# Mutations in a minibinder against CheW

The target was chemotaxis protein CheW from Tribonema minus.

Target sequence: MTSESGPAEGDEYVNPEKVAITLPDVTEFVLQSVSSGLKEPGFLADADPQDAKFPLLGVVRGPWWRPFVVATVTNEFIEPPISKRVVFLVDTTVPVTYLSTAILDALGFGRTPRSLEVNVHGIRVPACRSAAGFADANVLGTIFFRRSKLTLVVNFATIRVEAQLQAPNA

Starting binder sequence: MKEIDLKAASGADVTVTVKDPYDDGFRSLRVEVDGRRLGISSPAPEIEALAANAEEAAASGLPVEENPNLSPLSLFLRR

Modelled complex:
């Protein structure tokens, strides 16, 4: 059956690019503290694709006690591929991944449409450029976790974050 | 998976590949021109609309323009 017009905008479907978020507490200082806490190289460090191992490791940081992980992001569409270690806010309130302009440039994406396919830790996901409210932050949304089937644990007592590939509970 | 073959105004071959949808409502589309590639991922209806535009362009036999005002596909092929 052919739908007359498909879902009306705003009634049954929310465009992921229009979901507004603001992250005033996620500063460059907070992002650097995540890298330090995990003993990762700094921002824009080169990555080996073999560094994309599970579990994903992370920490809780910043004045709002947010969960962060570090993952390898790869642009598969250039030769040779470019990979970088990226600090992500884990955000279960959004579906797509967001990447800052600095990360997109470092990965060699250049002029890009708003809705990209990127490889995060071996998982292909939809990604958007981070918006003005969080321009320097990178955000890892629910599609990544759904496709990778990771179990995410945020331990606020130890301030550690871990996402591991587990056997399905169902 | 669907493959759509087009020509750019320059005469270069353009290949548009529409991947099967994911079970999360998203779909991917890949464009290749002269060995340059780009992947696009959006909600499936948006990708299906882009694919339909590419199919219409292919059926018309006219070269695709690299002008963002003329075709969504042109936006994805910017250099």
């Amino acid at each position: 059956m052919t739908s007359e017009s498909g879902p009306a905008e705003g009634d049954e479907y929310v465009n992921p690019e229009k979901v507004a978020i603001t992250l005033p507490d996620v500063t460059e200082f907070v992002l650097q503290s995540v890298s330090s806490g995990l003993k990762e190289p700094g921002f824009l460090a080169d990555a080996d694709p073999q560094d994309a191992k599970f579990p994903l490791l992370g920490v809780v940081r910043g004045p709002w006690w947010r969960p962060f992980v570090v993952a390898t992001v790869t642009n598969e569409f250039i030769e040779p591929p470019i990979s970088k270690r990226v600090v992500f806010l884990v955000d279960t309130t959004v579906p797509v991944t967001y990447l800052s302009t600095a990360i997109l440039d470092a990965l060699g994406f250049g002029r890009t449409p708003r809705s990209l396919e990127v490889n995060v830790h071996g998982i292909r996901v939809p990604a958007c450029r981070s918006a003005a409210g969080f321009a320097d932050a990178n955000v890892l949304g629910t599609i990544f976790f759904r496709r990778s089937k990771l179990t995410l644990v945020v331990n606020f007592a130890t301030i550690r974050v871990e996402a591991q590939l587990q056997a399905p509970n169902a | 998976m669907k493959e759509i073959d087009l020509k750019a105004a320059s005469g270069a071959d353009v290949t548009v590949t529409v991947k099967d949808p994911y079970d999360d409502g998203f779909r991917s589309l890949r464009v290749e021109v002269d060995g340059r590639r780009l992947g696009i991922s959006s909600p499936a209806p948006e990708i299906e609309a882009l694919a339909a535009n590419a199919e219409e362009a292919a059926a018309s036999g006219l070269p695709v323009e690299e002008n963002p005002n003329l075709s969504p596909l042109s936006l994805f092929l910017r250099r």

All structures and effects described here are predictions from a structural model, plausible but not verified by measurement.

## Y22→F/R78→M

Y22→F/R78→M left predicted binding about where it was in the starting design. Binder loop residue 22 rested against target R147 as either tyrosine or phenylalanine, suggesting that this contact needed no hydroxyl. In the binder's second helix, M78 reached target P113, whereas the arginine had had no stable partner. However, binder L38 lost its contact with that proline, and binder S42 lost its hydrogen bond to target S115. Gains and losses may have cancelled, and the starting design was retained.

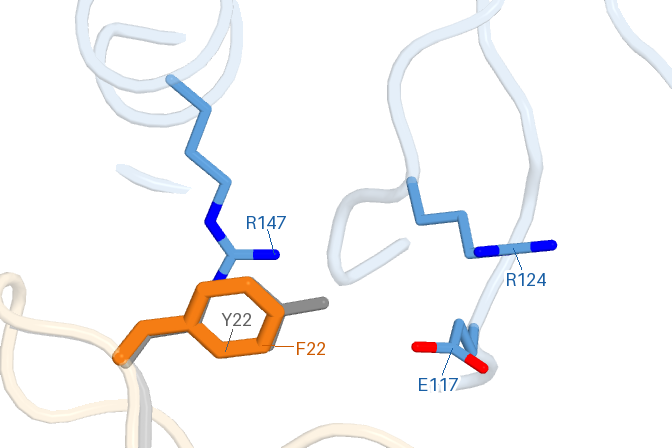
Y22→F near target E117, R124 and R147, with the old side chain in gray, the new one in orange and target residues in blue. The close-ups each come from a single predicted structure, whose polar contacts are dashed; the description keeps to bonds found in a majority of the models.

## S41→T/S42→F

With S41→T/S42→F, the mutant was predicted to be a far poorer binder than the starting design. Both serines lay in the binder's fourth strand. S41 had formed a backbone hydrogen bond with target S115 and sat against target E117 and P126, while S42 had also hydrogen-bonded to S115. The mutant had no reliable bound arrangement. A branched threonine may have crowded the strand pairing, and phenylalanine lacks a hydrogen-bonding hydroxyl, but the two effects could not be separated.

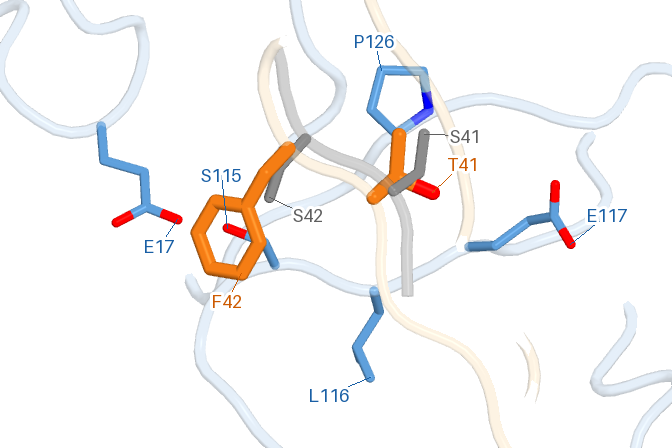
S41→T/S42→F overlaid on the earlier pose, with target S115, L116, E117 and P126.

## Y22→F/S41→E

The predicted effect of Y22→F/S41→E on binding was strongly negative, and the mutant could not be placed on the target with confidence. F22 had preserved the contact with target R147 in the first mutant, so E41 was the likelier cause. Glutamate would put a longer, negatively charged side chain where serine had fitted against target P126 and the likewise negative E117.

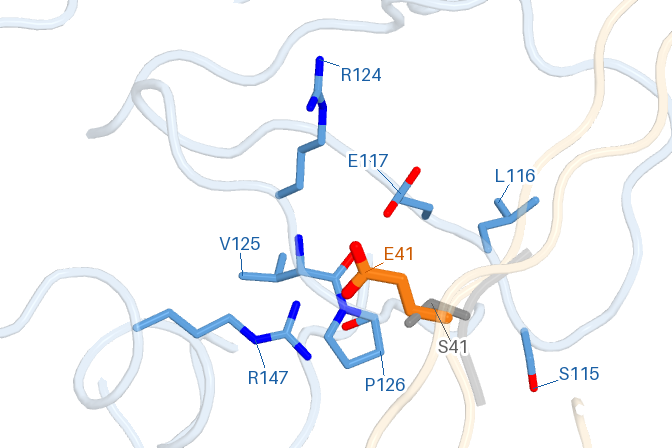
S41→E overlaid on the earlier pose, with target S115, E117, R124 and P126.

## D20→E/Y22→W

D20→E/Y22→W made little difference to modelled binding, and the starting design remained the best so far. Binder loop residue 20 had no lasting target contact as either acid. W22 lay against target R147 as the tyrosine had, so each aromatic ring tested there could cover the arginine. Binder K19 was no longer close to the like-charged target R124, but this brought no evident gain.

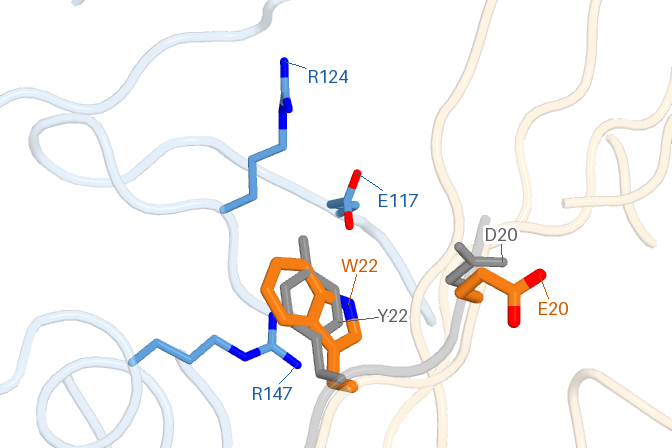
D20→E/Y22→W with target E117, R124 and R147.

## F26→N/S28→A

The F26→N/S28→A mutant was expected to bind far more weakly than the starting design, and its position on the target was uncertain. In the binder's third strand, F26 had covered a hydrophobic patch formed by target V96, P126 and I143, and S28 had hydrogen-bonded to target E117. A small, polar asparagine would cover that patch poorly, and alanine has no hydroxyl to offer the glutamate. Either loss could have contributed.

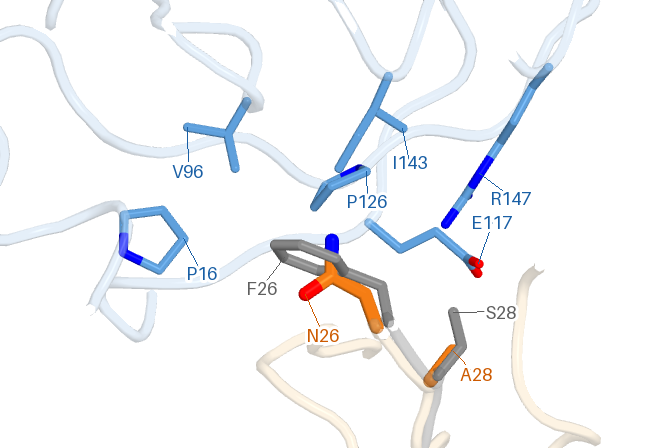
F26→N/S28→A overlaid on the earlier pose, with target V96, E117, P126 and I143.

## A51→V/A54→L

The computed effect of A51→V/A54→L on binding was neutral. Both positions lay in the binder's first helix and made no persistent contact with the target before or after mutation. The added hydrophobic bulk apparently had nothing on the target to engage, and the mutations were not kept.

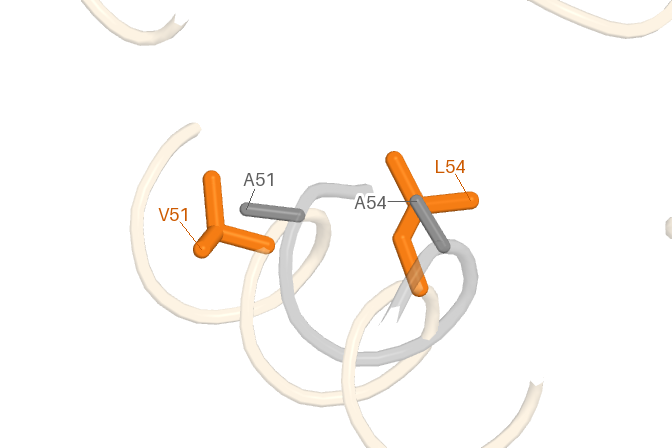
A51→V/A54→L, with no target residue near enough to be drawn.

## F26→Y/R30→Y

F26→Y/R30→Y strengthened predicted binding, and this mutant became the best design so far. Y26 kept an aromatic ring on target V96, P126 and I143. Further along the binder's third strand, R30 had contacted target F77 but placed its positive charge near target R124. Y30 retained the F77 contact, removed the charge pairing, and both leaned on and hydrogen-bonded to target E117. Binder K19 also ceased to lie close to R124.

The contacts pointed to Y30 as the likelier source of the gain, since tyrosine offers a ring for packing and a hydroxyl for the carboxylate. Neither mutation was tested alone, however, and both were carried forward.

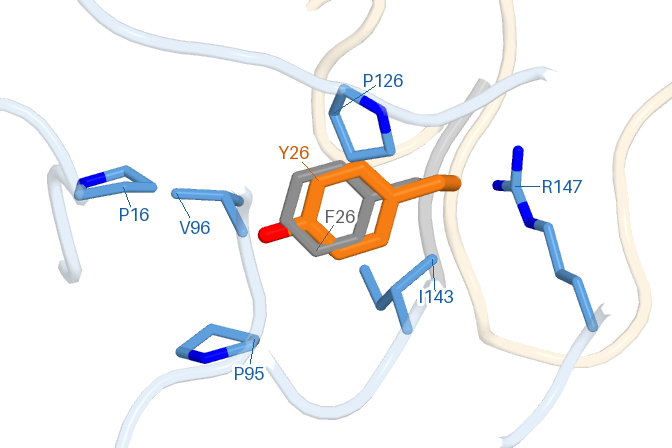
F26→Y with target P95, V96, P126 and I143.

## D24→H/E46→K

D24→H/E46→K gave what was likely a much poorer binder than the best design so far, with no dependable docking. Binder loop residue D24 had formed a salt bridge with target R147, which histidine, lacking a negative charge, could not replace. E46, in the binder's first helix, had had no regular target partner. The lost salt bridge was the more direct explanation, although the charge reversal at position 46 could also have mattered.

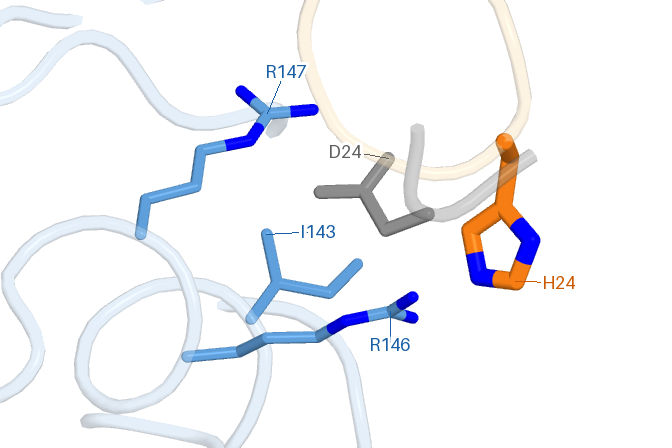
D24→H with target I143, R146 and R147.

## Y26→G/G39→V

Y26→G/G39→V had a large negative effect on predicted binding, and no convincing complex emerged. Glycine at binder position 26 removed the ring that had covered target V96, P126 and I143. In the binder's fourth strand, G39 had formed a backbone hydrogen bond with target E117, and a valine side chain may have obstructed that close approach. The damage could not be assigned to either mutation alone.

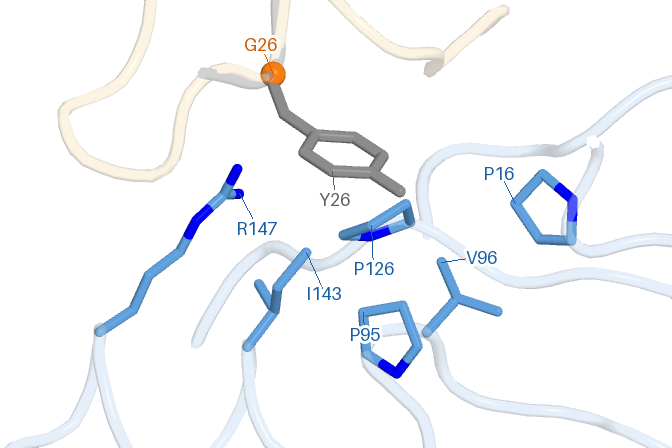
Y26→G overlaid on the earlier pose, with target V96, P126 and I143.

## P45→R/N69→Y

P45→R/N69→Y left computed binding essentially unchanged and was not carried forward. At the start of the binder's first helix, P45 had made no sustained target contact, and R45 only grazed target A8 and E9. Binder loop residue N69 had brushed target R111, a contact that Y69 did not maintain. These marginal contacts appeared to count for little.

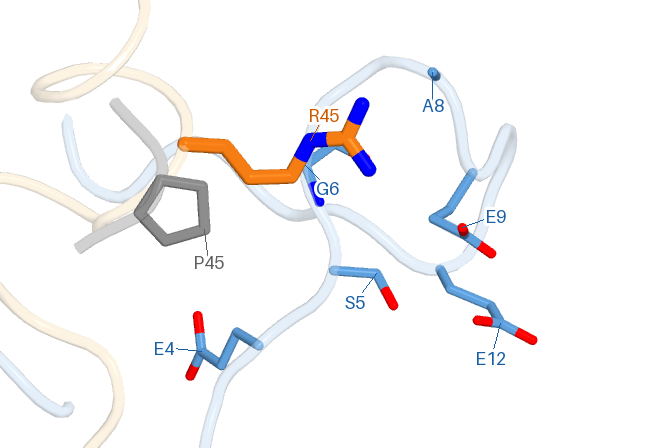
P45→R with target residues including A8, E9 and E12.

## S41→Y/N69→E

With S41→Y/N69→E, the binder was predicted to fall far below the best design so far, and its bound orientation was unresolved. Binder N69 had made only a faint contact with target R111, and its replacement had been tolerated in the previous mutant. Suspicion therefore fell mainly on Y41, whose ring was probably too large for the space against target E117 and P126. The threonine and glutamate mutants were consistent with such a size limit.

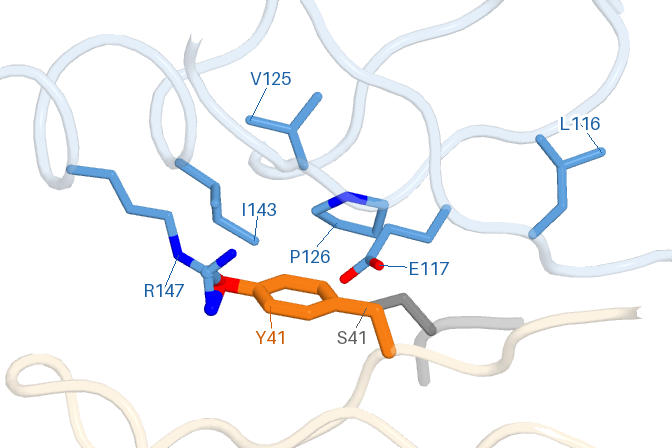
S41→Y with target L116, E117, V125 and P126.

## S41→A/P68→S

The effect of S41→A/P68→S on modelled binding was positive, and the mutant became the best design so far. The binder shifted on the target. A41 stayed against target E117 and P126, although the backbone hydrogen bond from this position to target S115 was lost. A small, nonpolar methyl group may have suited the tight site better than serine did. Binder loop residue 68 made no stable target contact as proline or serine, but an indirect contribution could not be excluded. Both mutations were kept.

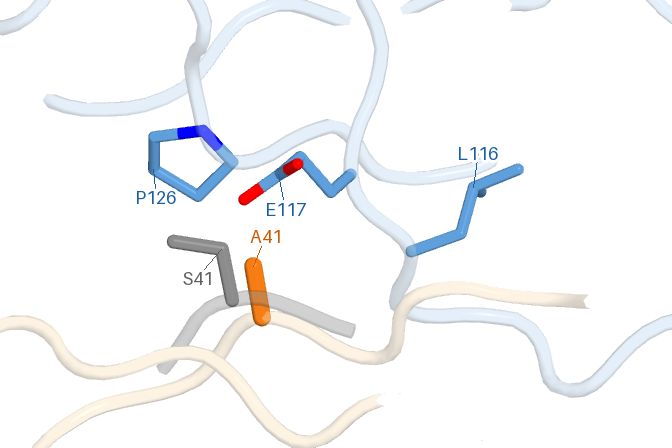
S41→A with target L116, E117 and P126.

## L62→R/R79→Q

L62→R/R79→Q further strengthened predicted binding, and both mutations entered the best design so far. At the binder's C-terminus, R79 had only skimmed target R111, another positive residue. The neutral Q79 settled against R111 and hydrogen-bonded to its backbone, a plausible basis for the gain. Binder loop residue 62 had no consistent target contact in either form, so the contacts did not explain any part it played.

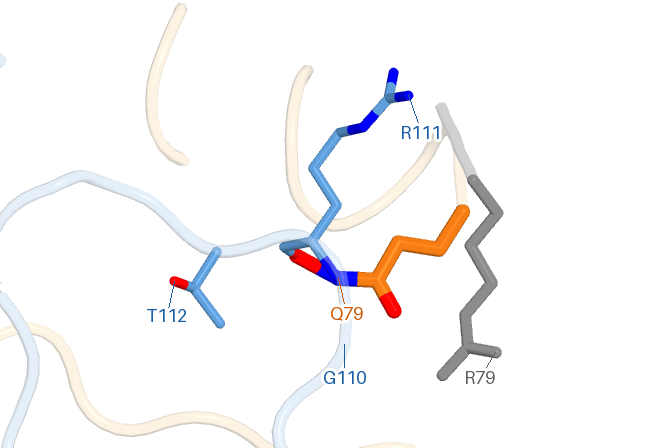
R79→Q with target G110, R111 and T112.

## I40→K/E46→L

The I40→K/E46→L mutant was likely a far weaker binder than the best design so far and adopted no well-defined position on the target. I40, in the binder's fourth strand, had rested on target P113, a nonpolar surface poorly suited to a charged lysine. Binder E46 had by this stage been in slight contact with target Y13. Loss of the isoleucine contact was a reasonable explanation, but a cost from L46 remained possible.

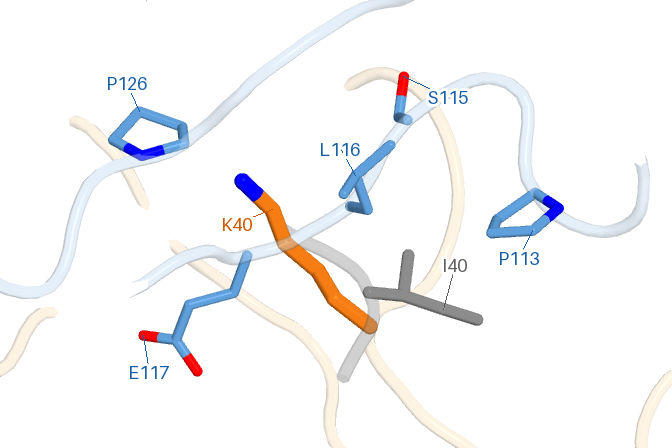
I40→K with target P113, S115, L116 and E117.

## E46→I/P72→S

E46→I/P72→S had a negative effect on predicted binding and was not kept. Binder I46 made fuller contact with target Y13 than the glutamate had. In the binder's second helix, S72 still met target P113, as P72 had. The contacts thus did not account for the decline. Serine may have been a poorer partner for the target proline, or E46 may have been useful indirectly, since every mutant that replaced it fared worse.

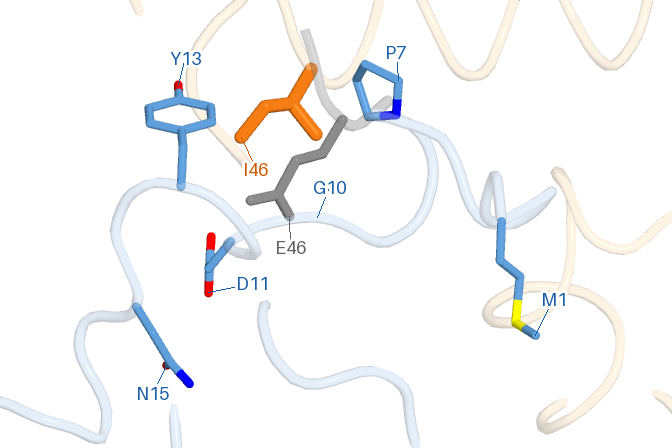
E46→I with target residues including D11, Y13 and N15.

## Y26→K/L38→K

Y26→K/L38→K sharply weakened expected binding, leaving no credible bound structure. Binder Y26 had covered target V96, P126 and I143, and L38, in the fourth strand, had lain against target F109 and P113. Each mutation brought a charge to a hydrophobic patch, where it would be costly to bury. Their shares were not resolved, but every mutant lacking an aromatic ring at position 26 fared much worse.

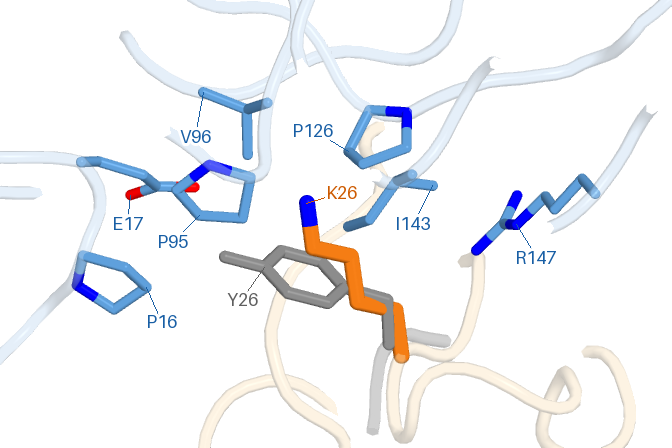
Y26→K overlaid on the earlier pose, with target V96, P126 and I143.

## S42→K/P45→A

S42→K/P45→A was predicted to yield a much poorer binder than the best design so far, with no trustworthy placement on the target. Binder S42 had retained only a light contact with target S115, and P45 had had no stable partner, so lost contacts explained little. Replacing P45 with arginine had been tolerated earlier, whereas the mutant carrying F42 had also fared very poorly. This suggested, without proving, that position 42 had little room for a large side chain.

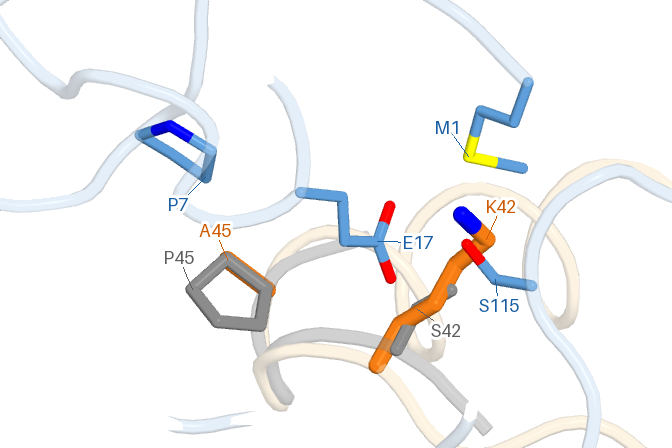
S42→K/P45→A overlaid on the earlier pose, with target M1, P7, E17 and S115.

## Final design

The best design overall carried F26→Y/R30→Y/S41→A/L62→R/P68→S/R79→Q. It was predicted to bind far better than the starting design, and its interface was modelled with confidence.

Final binder sequence: MKEIDLKAASGADVTVTVKDPYDDGYRSLYVEVDGRRLGIASPAPEIEALAANAEEAAASGRPVEENSNLSPLSLFLRQ

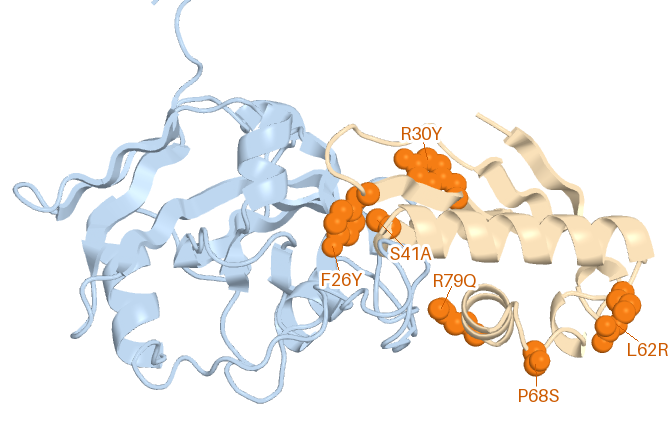
The whole final complex, with the target in pale blue, the binder in pale orange and side chains that differ from the start as orange spheres.

## What the predictions favored

The predicted interface centered on the binder's third and fourth strands. The predictions favored an aromatic ring at position 26 over target V96, P126 and I143, and hydrogen bonds to target E117 from binder S28, Y30 and the backbone of G39. Binder Y30 and R37 both contacted target F77, and R37 also bonded to the backbone of target E76. The best design had small residues at 39, 41 and 42, with alanine at 41. Its nonpolar L38, I40 and P72 gathered around target P113, L38 also reached target F109, and P43 met target Y13.

At the edges, binder D23 and D24 formed salt bridges with target R146 and R147, and any of the aromatic residues tested at position 22 could cover R147. Binder L75 lay against target R111 and T112, and a neutral glutamine at 79 appeared to suit R111 better than arginine did.

The predictions disfavored mutants that enlarged position 39, 41 or 42, put lysine on the hydrophobic patches, removed the ring at 26, or replaced D24 or E46. Extra bulk away from the interface brought no predicted benefit. Because every mutant carried two mutations, these preferences for individual positions remained inferences.